A tryptophan stands out on a strand of the DUF1036 domain-containing protein from Roseibium, and it is the landmark of the site that our 91-residue minibinder is designed against. Every structure and binding outcome here comes from computation, not measurement.

The target: MASQDAQAGLRVCNGSVDLVNVAIGYDTEEGLRTEGWWTITANACSQVLQEPLKAENYYLHVSDGFGEGRLGGDVTLCIRQEKFVLFDGDQCWQRGLIEADFFKIETEGAEDWTVLLSYD

The starting binder: MSEKELKVLEELKKKFNERFGKYGYEAKTEDGTLDIRGKDGAIVVRIMAKGDRLLFKLNPKSPVEIIAKNMRKLIELALEFLEEFLKELSQ

Modelled complex:
Amino acid sequence: MASQDAQAGLRVCNGSVDLVNVAIGYDTEEGLRTEGWWTITANACSQVLQEPLKAENYYLHVSDGFGEGRLGGDVTLCIRQEKFVLFDGDQCWQRGLIEADFFKIETEGAEDWTVLLSYD
Amino acid sequence: MSEKELKVLEELKKKFNERFGKYGYEAKTEDGTLDIRGKDGAIVVRIMAKGDRLLFKLNPKSPVEIIAKNMRKLIELALEFLEEFLKELSQ
Repeated sequence: MASQDAQAGLRVCNGSVDLVNVAIGYDTEEGLRTEGWWTITANACSQVLQEPLKAENYYLHVSDGFGEGRLGGDVTLCIRQEKFVLFDGDQCWQRGLIEADFFKIETEGAEDWTVLLSYD
Repeated sequence: MSEKELKVLEELKKKFNERFGKYGYEAKTEDGTLDIRGKDGAIVVRIMAKGDRLLFKLNPKSPVEIIAKNMRKLIELALEFLEEFLKELSQ
């Protein structure tokens, strides 16, 4: 039976004046998984992950409506311009992929997490 | 804790107390955290700075992490979030 709160997982809220595009990453048995894209309009939230958070670390990439990573990040992982699911976050150029900055989110056992962001 | 992190927490403390002290809340800096207490003295929010980010522990509610371009915007978003949270807390 599904939870009525729908609070588990990762929620990203856009406090910027314009839209953002979000990609995520997290550790899996198959390696570090990255996935894009979620487009979140100004002053809106998206429930990017809907299942209880169980990985040790999560990662978040934020780009503006022009594709620029305006907020930076803690680590470099791989993305692709189109919708994607990728494994392993290294050797992006050699794999024909794009390097992007991701923020590392350390949940420390929390099953849900909210990120409130603004690039402006 | 870095000088930048301390500066963010001190500025947030100052602005929080100026804005919300009249409602019985008080923010106090502890080693590494900014703790917000209600009238009964219980901590309702614990805030930590992590580089250019703020992490809110809202026991028992889920953590909230704020990421912004600069210190001014970071504090602005924090205060807006706290206002909404405290309104919900007071019913």

That tryptophan is the target's Trp113. In the starting model, binder residues 63 to 67 run alongside its strand, pairing backbone to backbone with the target's Thr114, Leu116 and Ser118. Each step makes a few swaps in the template, meaning the best design so far. Swaps are always in the binder, and the residues they touch are the target's.

We begin with leucine 55 to alanine and isoleucine 66 to asparagine, at strand positions resting on Trp113 and Leu116, respectively. Does this variant bind more tightly than the template?

Prediction: No, far less tightly. No reliable complex emerges, and the template stays. Shrinking one greasy side chain and making another polar probably removes too much hydrophobic contact.

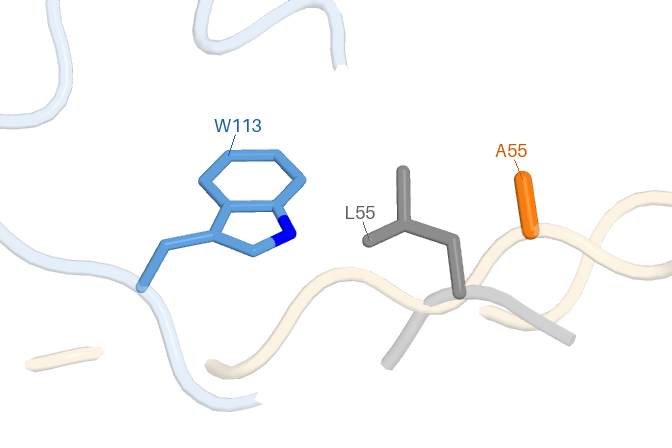
Leucine 55 to alanine, overlaid on the earlier design's pose near Trp113, with the old side chain gray, the new one orange and target residues blue. Each close-up shows one of several predicted models, with close polar atoms joined by dashes; only those that persist from model to model count as bonds in the text.

Next come leucine 55 to histidine, lysine 57 to arginine, glutamate 65 to arginine and lysine 69 to serine. Leu55 and Glu65 lie against Trp113, with Glu65 also hydrogen bonding to it; Lys57 grazes Glu108, and Lys69 leans on Tyr119. Does the binder become less sticky?

Prediction: Yes, much less sticky. The model cannot place it with confidence. A histidine and a long, charged arginine may make poor company for the tryptophan.

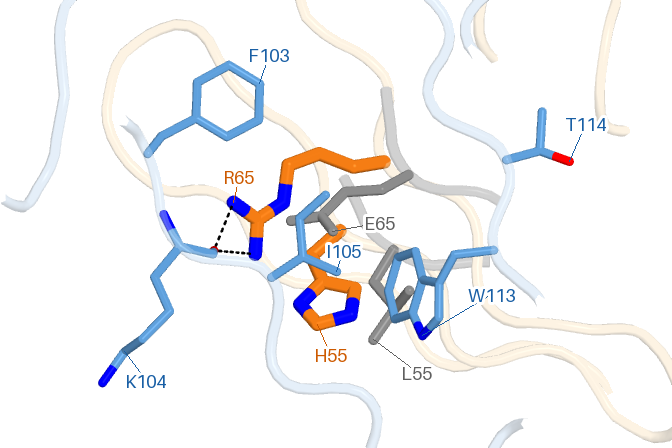
Glutamate 65 to arginine and leucine 55 to histidine, with the target's Phe103, Ile105 and Trp113.

Now take glutamate 65 to alanine, isoleucine 66 to valine, isoleucine 67 to valine and leucine 77 to methionine. The strand residues touch Trp113 (from 65), Leu116 (from 66), and Phe103 and Val115 (from 67), while Leu77, on the second helix, hardly reaches the target. If our budget covers only improvements, does this set qualify?

Prediction: It qualifies; binding goes up, and all four swaps enter the template. Ala65 still meets Trp113 without the hydrogen bond, and the valines keep Leu116 and Phe103. Met77 settles onto Leu116, Leu117 and Ser118, and binder Lys50 gains a salt bridge to Glu106. Smaller strand residues and a longer reach from the helix may together give a closer fit.

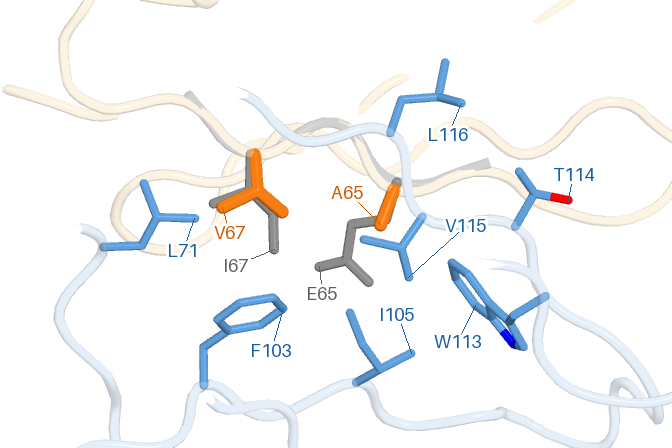
Isoleucine 67 to valine and glutamate 65 to alanine, with the target's Phe103, Trp113 and Val115.

Consider serine 62 to arginine and valine 66 to isoleucine. Ser62, in a loop, hydrogen bonds to Asp112, and Val66 sits on Leu116. Worth it?

Prediction: Probably not; binding falls, so we keep the template. Ile66 holds the same contact, but Arg62 loses the hydrogen bond and ends up near the target's Arg11. Repulsion between those positive charges could contribute.

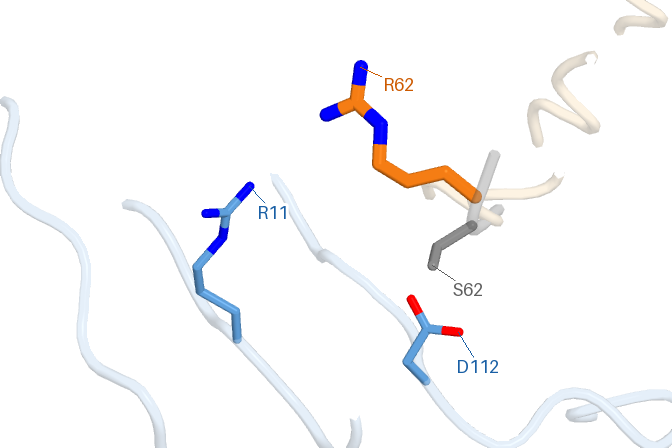
Serine 62 to arginine, with the target's Arg11 and Asp112.

In the template, binder Lys57 forms a salt bridge with Glu108, and Val67 touches Phe103 while pairing with the target's strand. After lysine 57 to phenylalanine and valine 67 to glycine, does the binder hold on more or less avidly?

Prediction: Far less avidly, it seems, with no dependable binding mode. Phenylalanine cannot form the salt bridge, and glycine offers no side chain and tends to loosen strands. Either could be responsible.

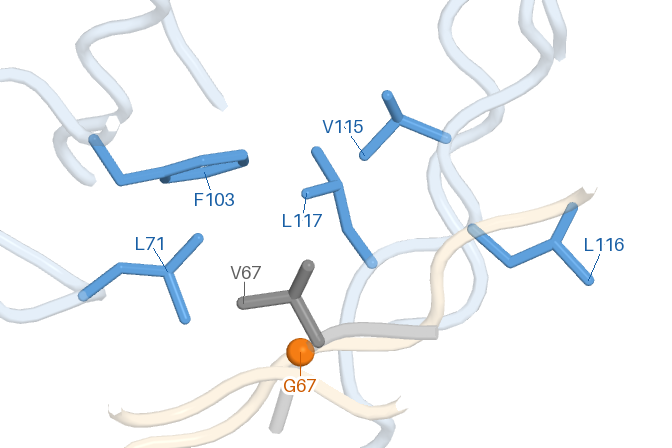
Valine 67 to glycine, with the target's Leu71, Phe103 and Val115.

At the end of the binder's pairing strand, Ala68 brushes Leu71 and Ser118, and Lys73 rests on Ser118 from the helix. Are alanine 68 to serine and lysine 73 to arginine expected to enhance or reduce affinity?

Prediction: Expected to enhance it, and both are carried forward. Ser68 hydrogen bonds to the backbone of Ser118, and Arg73 to Ser118 and the backbone of Gly15. Binder Lys69 moves from Tyr119 to Leu71. The new hydrogen bonds plausibly fasten this end of the interface.

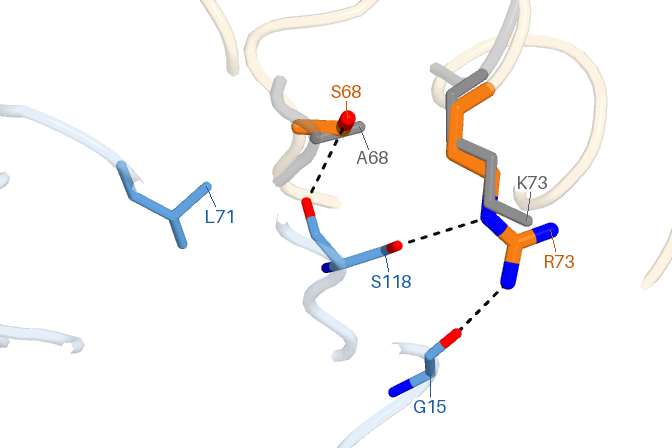
Lysine 73 to arginine and alanine 68 to serine, with the target's Gly15, Leu71 and Ser118.

Binder Arg53, on a strand, has a salt bridge to Asp74, a hydrogen bond to the Lys104 backbone and contact with Phe103. Ser90 has no lasting target contact. With arginine 53 to methionine and serine 90 to alanine, is binding tighter?

Prediction: Yes, tighter, and the template takes both swaps. Met53 gives up the polar bonds and lies across Phe103 and Ile105, a greasy patch that may suit it better than it suits arginine. Ala90 stays clear of the target, though it could help by steadying its helix.

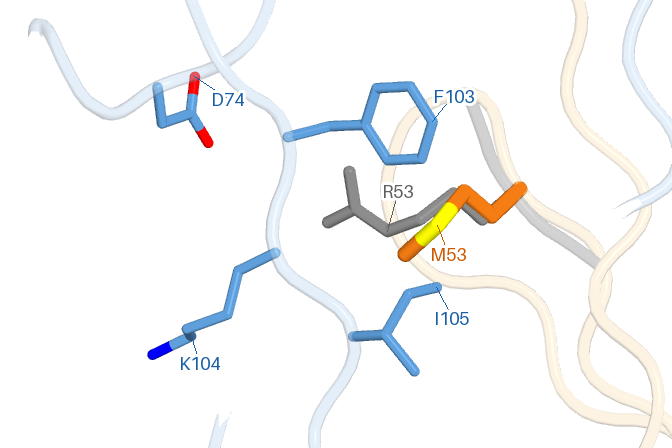
Arginine 53 to methionine, with the target's Asp74, Phe103, Lys104 and Ile105.

Try valine 66 to glutamate and arginine 73 to glutamate. Val66 covers Leu116, and Arg73 bonds to Gly15 and Ser118. Does the binder lose stickiness?

Prediction: Yes, a great deal, and no convincing complex forms. The likely trouble is a charge against leucine, together with an acid that cannot donate arginine's hydrogen bonds.

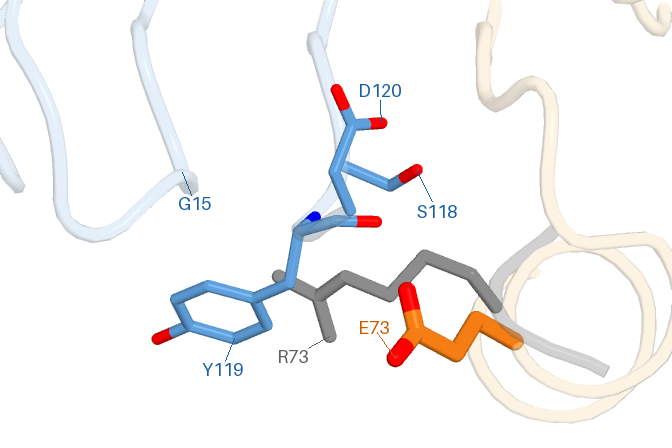
Arginine 73 to glutamate, with the target's Gly15, Ser118 and Asp120.

The next step combines methionine 53 to tyrosine, lysine 69 to glutamate, arginine 73 to methionine and phenylalanine 81 to leucine. The old residues touch, in order, Phe103 and Ile105; Leu71; Gly15 and Ser118; and Leu116. Does this earn a place in a budget reserved for gains?

Prediction: It doesn't; binding goes down. Tyr53 trades Phe103 for Trp113 and a hydrogen bond to the Glu106 backbone, and Glu69 forms a salt bridge with Arg70. But Met73 makes no hydrogen bonds and Leu81 lets go of Leu116, losses that may outweigh the additions.

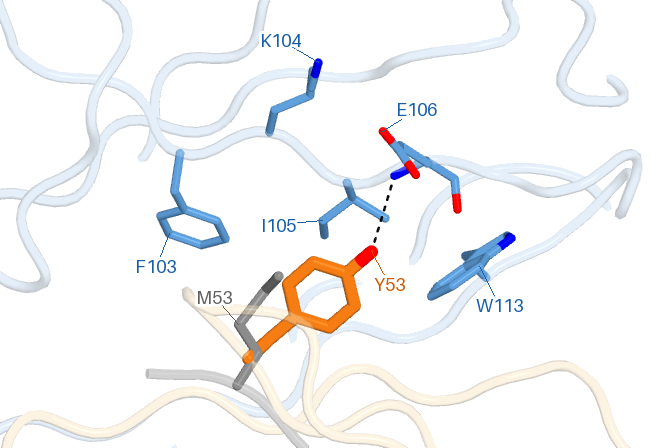
Methionine 53 to tyrosine, with the target's Phe103, Ile105, Glu106 and Trp113.

Along the pairing strand and the loop beyond, binder Ala65 meets Trp113, Val66 meets Leu116, Val67 meets Phe103 and Lys69 meets Leu71. Is it worth trying alanine 65 to glycine, valine 66 to isoleucine, valine 67 to leucine and lysine 69 to proline?

Prediction: Probably not; binding drops steeply. The backbone pairing survives and Leu67 adds Leu71, but Gly65 no longer touches Trp113 and binder Phe81 leaves Leu116. Glycine and proline may also unsettle the binder's backbone.

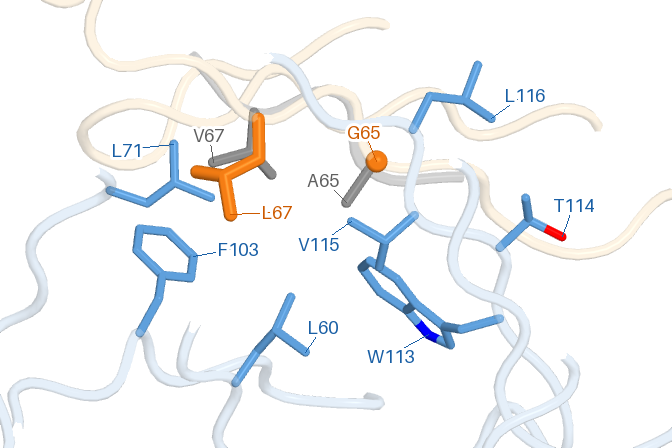
Valine 67 to leucine and alanine 65 to glycine, with the target's Leu71, Phe103 and Trp113.

Now for methionine 53 to leucine, leucine 55 to valine, lysine 57 to leucine and lysine 69 to arginine. In the template these contact, in order, Phe103 and Ile105; Trp113; Glu108; and Leu71. Is binding more or less avid afterward?

Prediction: Less avid, it seems. Val55 and Arg69 keep their partners, but Leu53 misses Ile105 and Leu57 has no salt bridge. Those losses may account for the decline, even with binder Lys50 picking up Glu108.

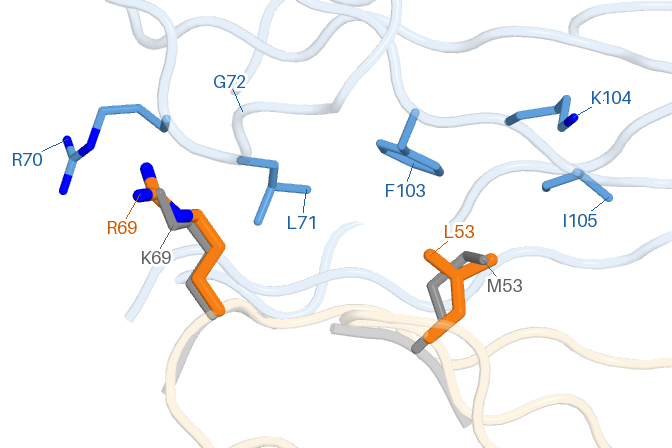
Lysine 69 to arginine and methionine 53 to leucine, with the target's Leu71, Phe103 and Ile105.

On the helix, binder Arg73 bonds to Gly15 and Ser118, and Phe81 lies on Leu116. Should arginine 73 to leucine with phenylalanine 81 to tyrosine raise or lower affinity?

Prediction: Expected to lower it. Tyr81 keeps Leu116, while Leu73 turns to Tyr119 and Asp120. Binder Asn70 gains a hydrogen bond to Asp120, but a greasy residue at 73 appears a poor substitute at this polar spot.

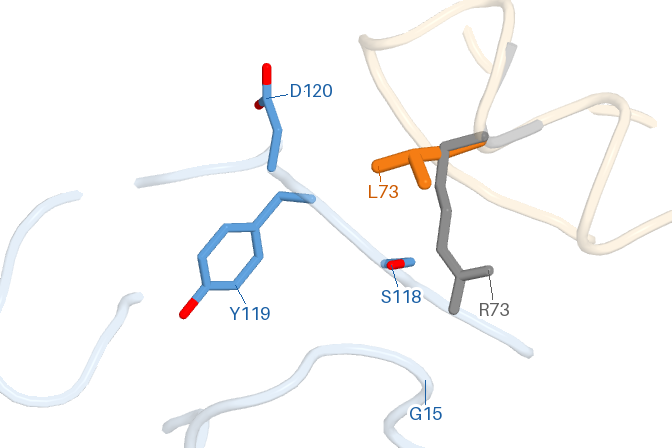
Arginine 73 to leucine, with the target's Gly15, Ser118, Tyr119 and Asp120.

Turning to the loops, binder Asp52 skims Leu71, and Pro63 nestles against Ala110 and Trp113. Do aspartate 52 to glutamate and proline 63 to tyrosine tighten binding?

Prediction: No, it is about as tight, so the template stands. Glu52 remains peripheral. Tyr63 reaches Glu108, and the backbone pairing extends to Glu111 and Asp112. Meanwhile binder Lys57 loses its salt bridge and Met53 loses Ile105, so gains and losses may cancel.

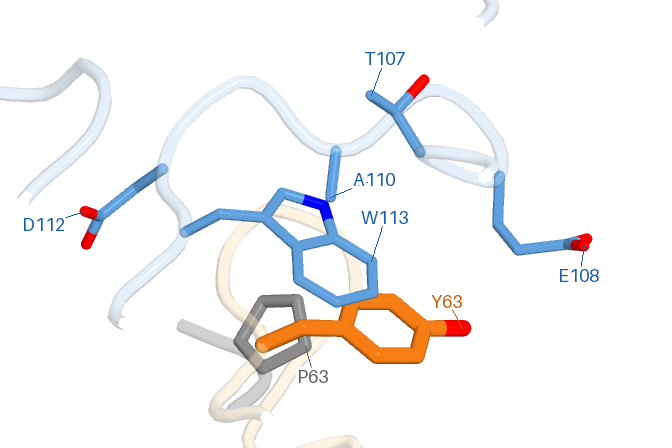
Proline 63 to tyrosine, with the target's Glu108, Ala110 and Trp113.

Take lysine 57 to arginine and proline 63 to leucine, replacing the partner of Glu108 and the residue against Ala110 and Trp113. Is the binder any less sticky?

Prediction: Yes, far less. Both new residues keep those contacts, and Arg57 adds a hydrogen bond to the Thr107 backbone. Yet the binder shifts, pulling its Leu55 off Trp113, Val64 off Leu116 and Lys50 off Glu106. That displacement probably costs more than the local bonds repay.

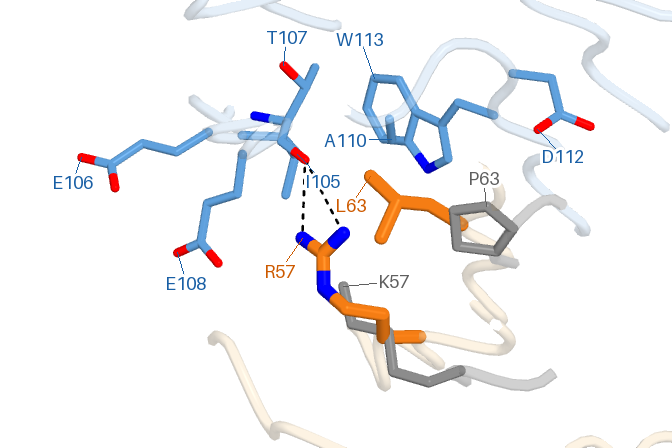
Proline 63 to leucine and lysine 57 to arginine, with the target's Thr107, Glu108, Ala110 and Trp113.

Binder Ala65 faces Trp113, and Val67 faces Phe103. Would alanine 65 to tryptophan with valine 67 to methionine qualify for our improvements-only budget?

Prediction: It wouldn't; binding goes down sharply. Trp65 adds Ile105 and Val115, and Met67 adds Leu71 and Leu117, but binder Pro63 loses its backbone bond to Thr114. The extra bulk may be prying the paired strands apart.

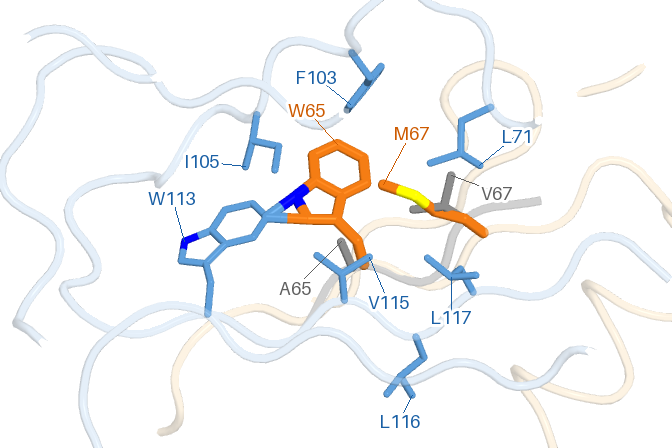
Alanine 65 to tryptophan and valine 67 to methionine, with the target's Phe103, Ile105, Trp113 and Val115.

How about proline 63 to alanine, alanine 65 to valine, arginine 73 to lysine and phenylalanine 81 to tryptophan? The first two positions touch Trp113, Arg73 bonds to Gly15 and Ser118, and Phe81 covers Leu116. Worth making?

Prediction: Not for binding, which barely changes; none is kept. Val65 adds Val115, Trp81 holds Leu116, and the pairing lengthens around Ala63. This may offset Lys73 touching Ser118 without hydrogen bonds and binder Met53 leaving Ile105.

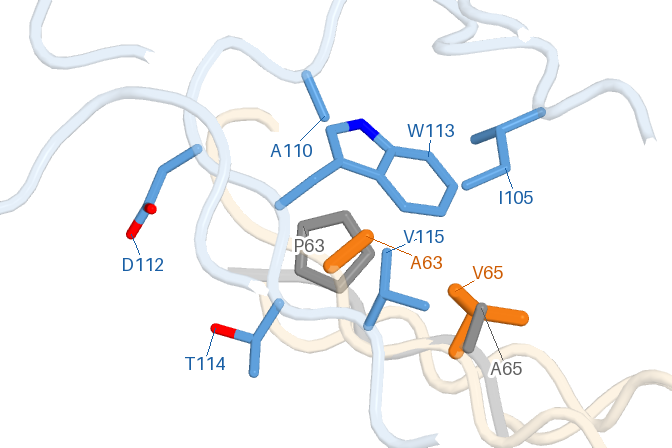
Alanine 65 to valine and proline 63 to alanine, with the target's Asp112, Trp113 and Val115.

Binder Lys57 pairs with Glu108, and Val66 rests on Leu116. After lysine 57 to histidine and valine 66 to lysine, is the grip more or less avid?

Prediction: Much less avid, it seems. His57 scarcely reaches Glu108, and Lys66 brings a charge to Leu116. Binder Ser68 and Arg73 also lose their hydrogen bonds to the target's backbone, suggesting a disturbance that spreads along the interface.

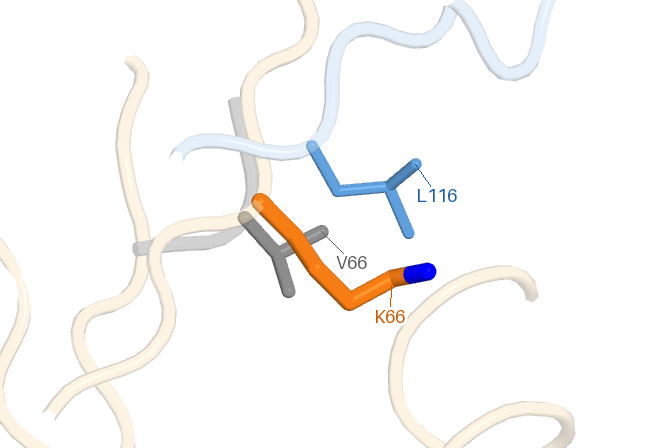
Valine 66 to lysine, with the target's Leu116.

Binder Arg37, on the second strand, has no regular target partner, while Ser62 hydrogen bonds to Asp112. Are arginine 37 to tyrosine and serine 62 to glycine likely to enhance or reduce affinity?

Prediction: Expected to do neither, leaving the template as it is. Tyr37 makes no steady contact, and Gly62 only grazes Asp112. The serine's hydrogen bond seems dispensable, so its loss alone is unlikely to explain the earlier drop with arginine there.

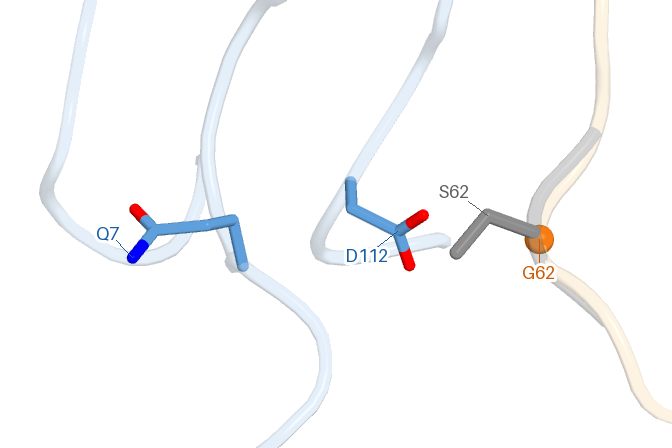
Serine 62 to glycine, with the target's Gln7 and Asp112.

Binder Leu55 and Ala65 both lie against Trp113. With leucine 55 to phenylalanine and alanine 65 to asparagine, does the variant bind more tightly?

Prediction: No, far less tightly. Both still touch Trp113, Asn65 even hydrogen bonds to it, and binder Met53 slips off Ile105. The contacts don't explain so large a fall, though crowding or a partly buried polar group might.

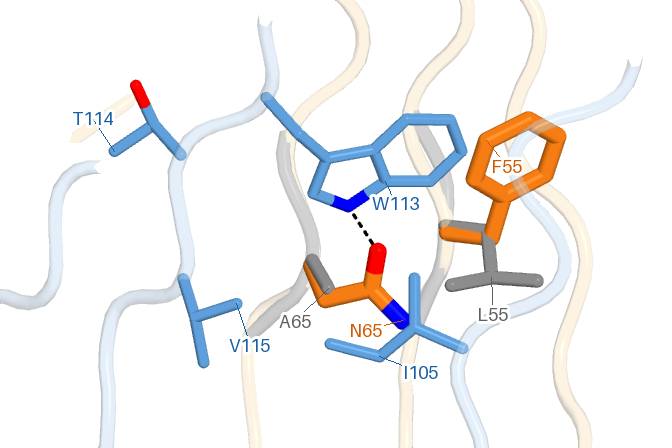
Alanine 65 to asparagine and leucine 55 to phenylalanine, with the target's Ile105, Trp113 and Val115.

The best design is therefore the template from the seventh step, carrying Met53, Ala65, Val66, Val67, Ser68, Arg73, Met77 and Ala90. It is predicted to bind far better than the start, with a confidently modelled interface.

Its sequence: MSEKELKVLEELKKKFNERFGKYGYEAKTEDGTLDIRGKDGAIVVRIMAKGDMLLFKLNPKSPVAVVSKNMRRLIEMALEFLEEFLKELAQ

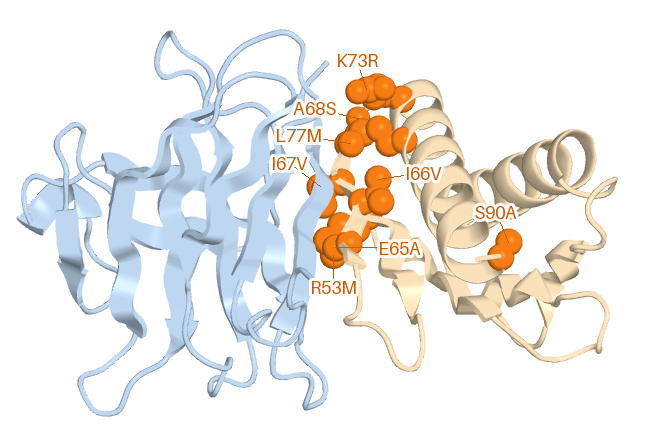
The whole final complex, with the target pale blue, the binder pale orange and side chains that differ from the start as orange spheres.

So what does this target want? The predictions favor a binder strand paired with the target's Thr114, Leu116 and Ser118 and lined with compact hydrophobic residues: alanine, or perhaps valine, at 65, and valine at 66 and 67. Around it, they favor Leu55 against Trp113, Met53 across Phe103 and Ile105, and Met77 and an aromatic at 81 over Leu116. Polar contacts belong at the rim, with binder Ser68 and Arg73 bonding near Ser118, and Lys50 and Lys57 facing Glu106 and Glu108.

The predictions disfavor charged or polar residues at 66, glycine or great bulk in the pairing strand, acidic or greasy residues at 73, and arginine at 62. Because the swaps come in groups, these preferences are inferences about single positions. Added contacts often accompany weaker predicted binding here, so the safer side chain is one that fills its space without disturbing the strand pairing.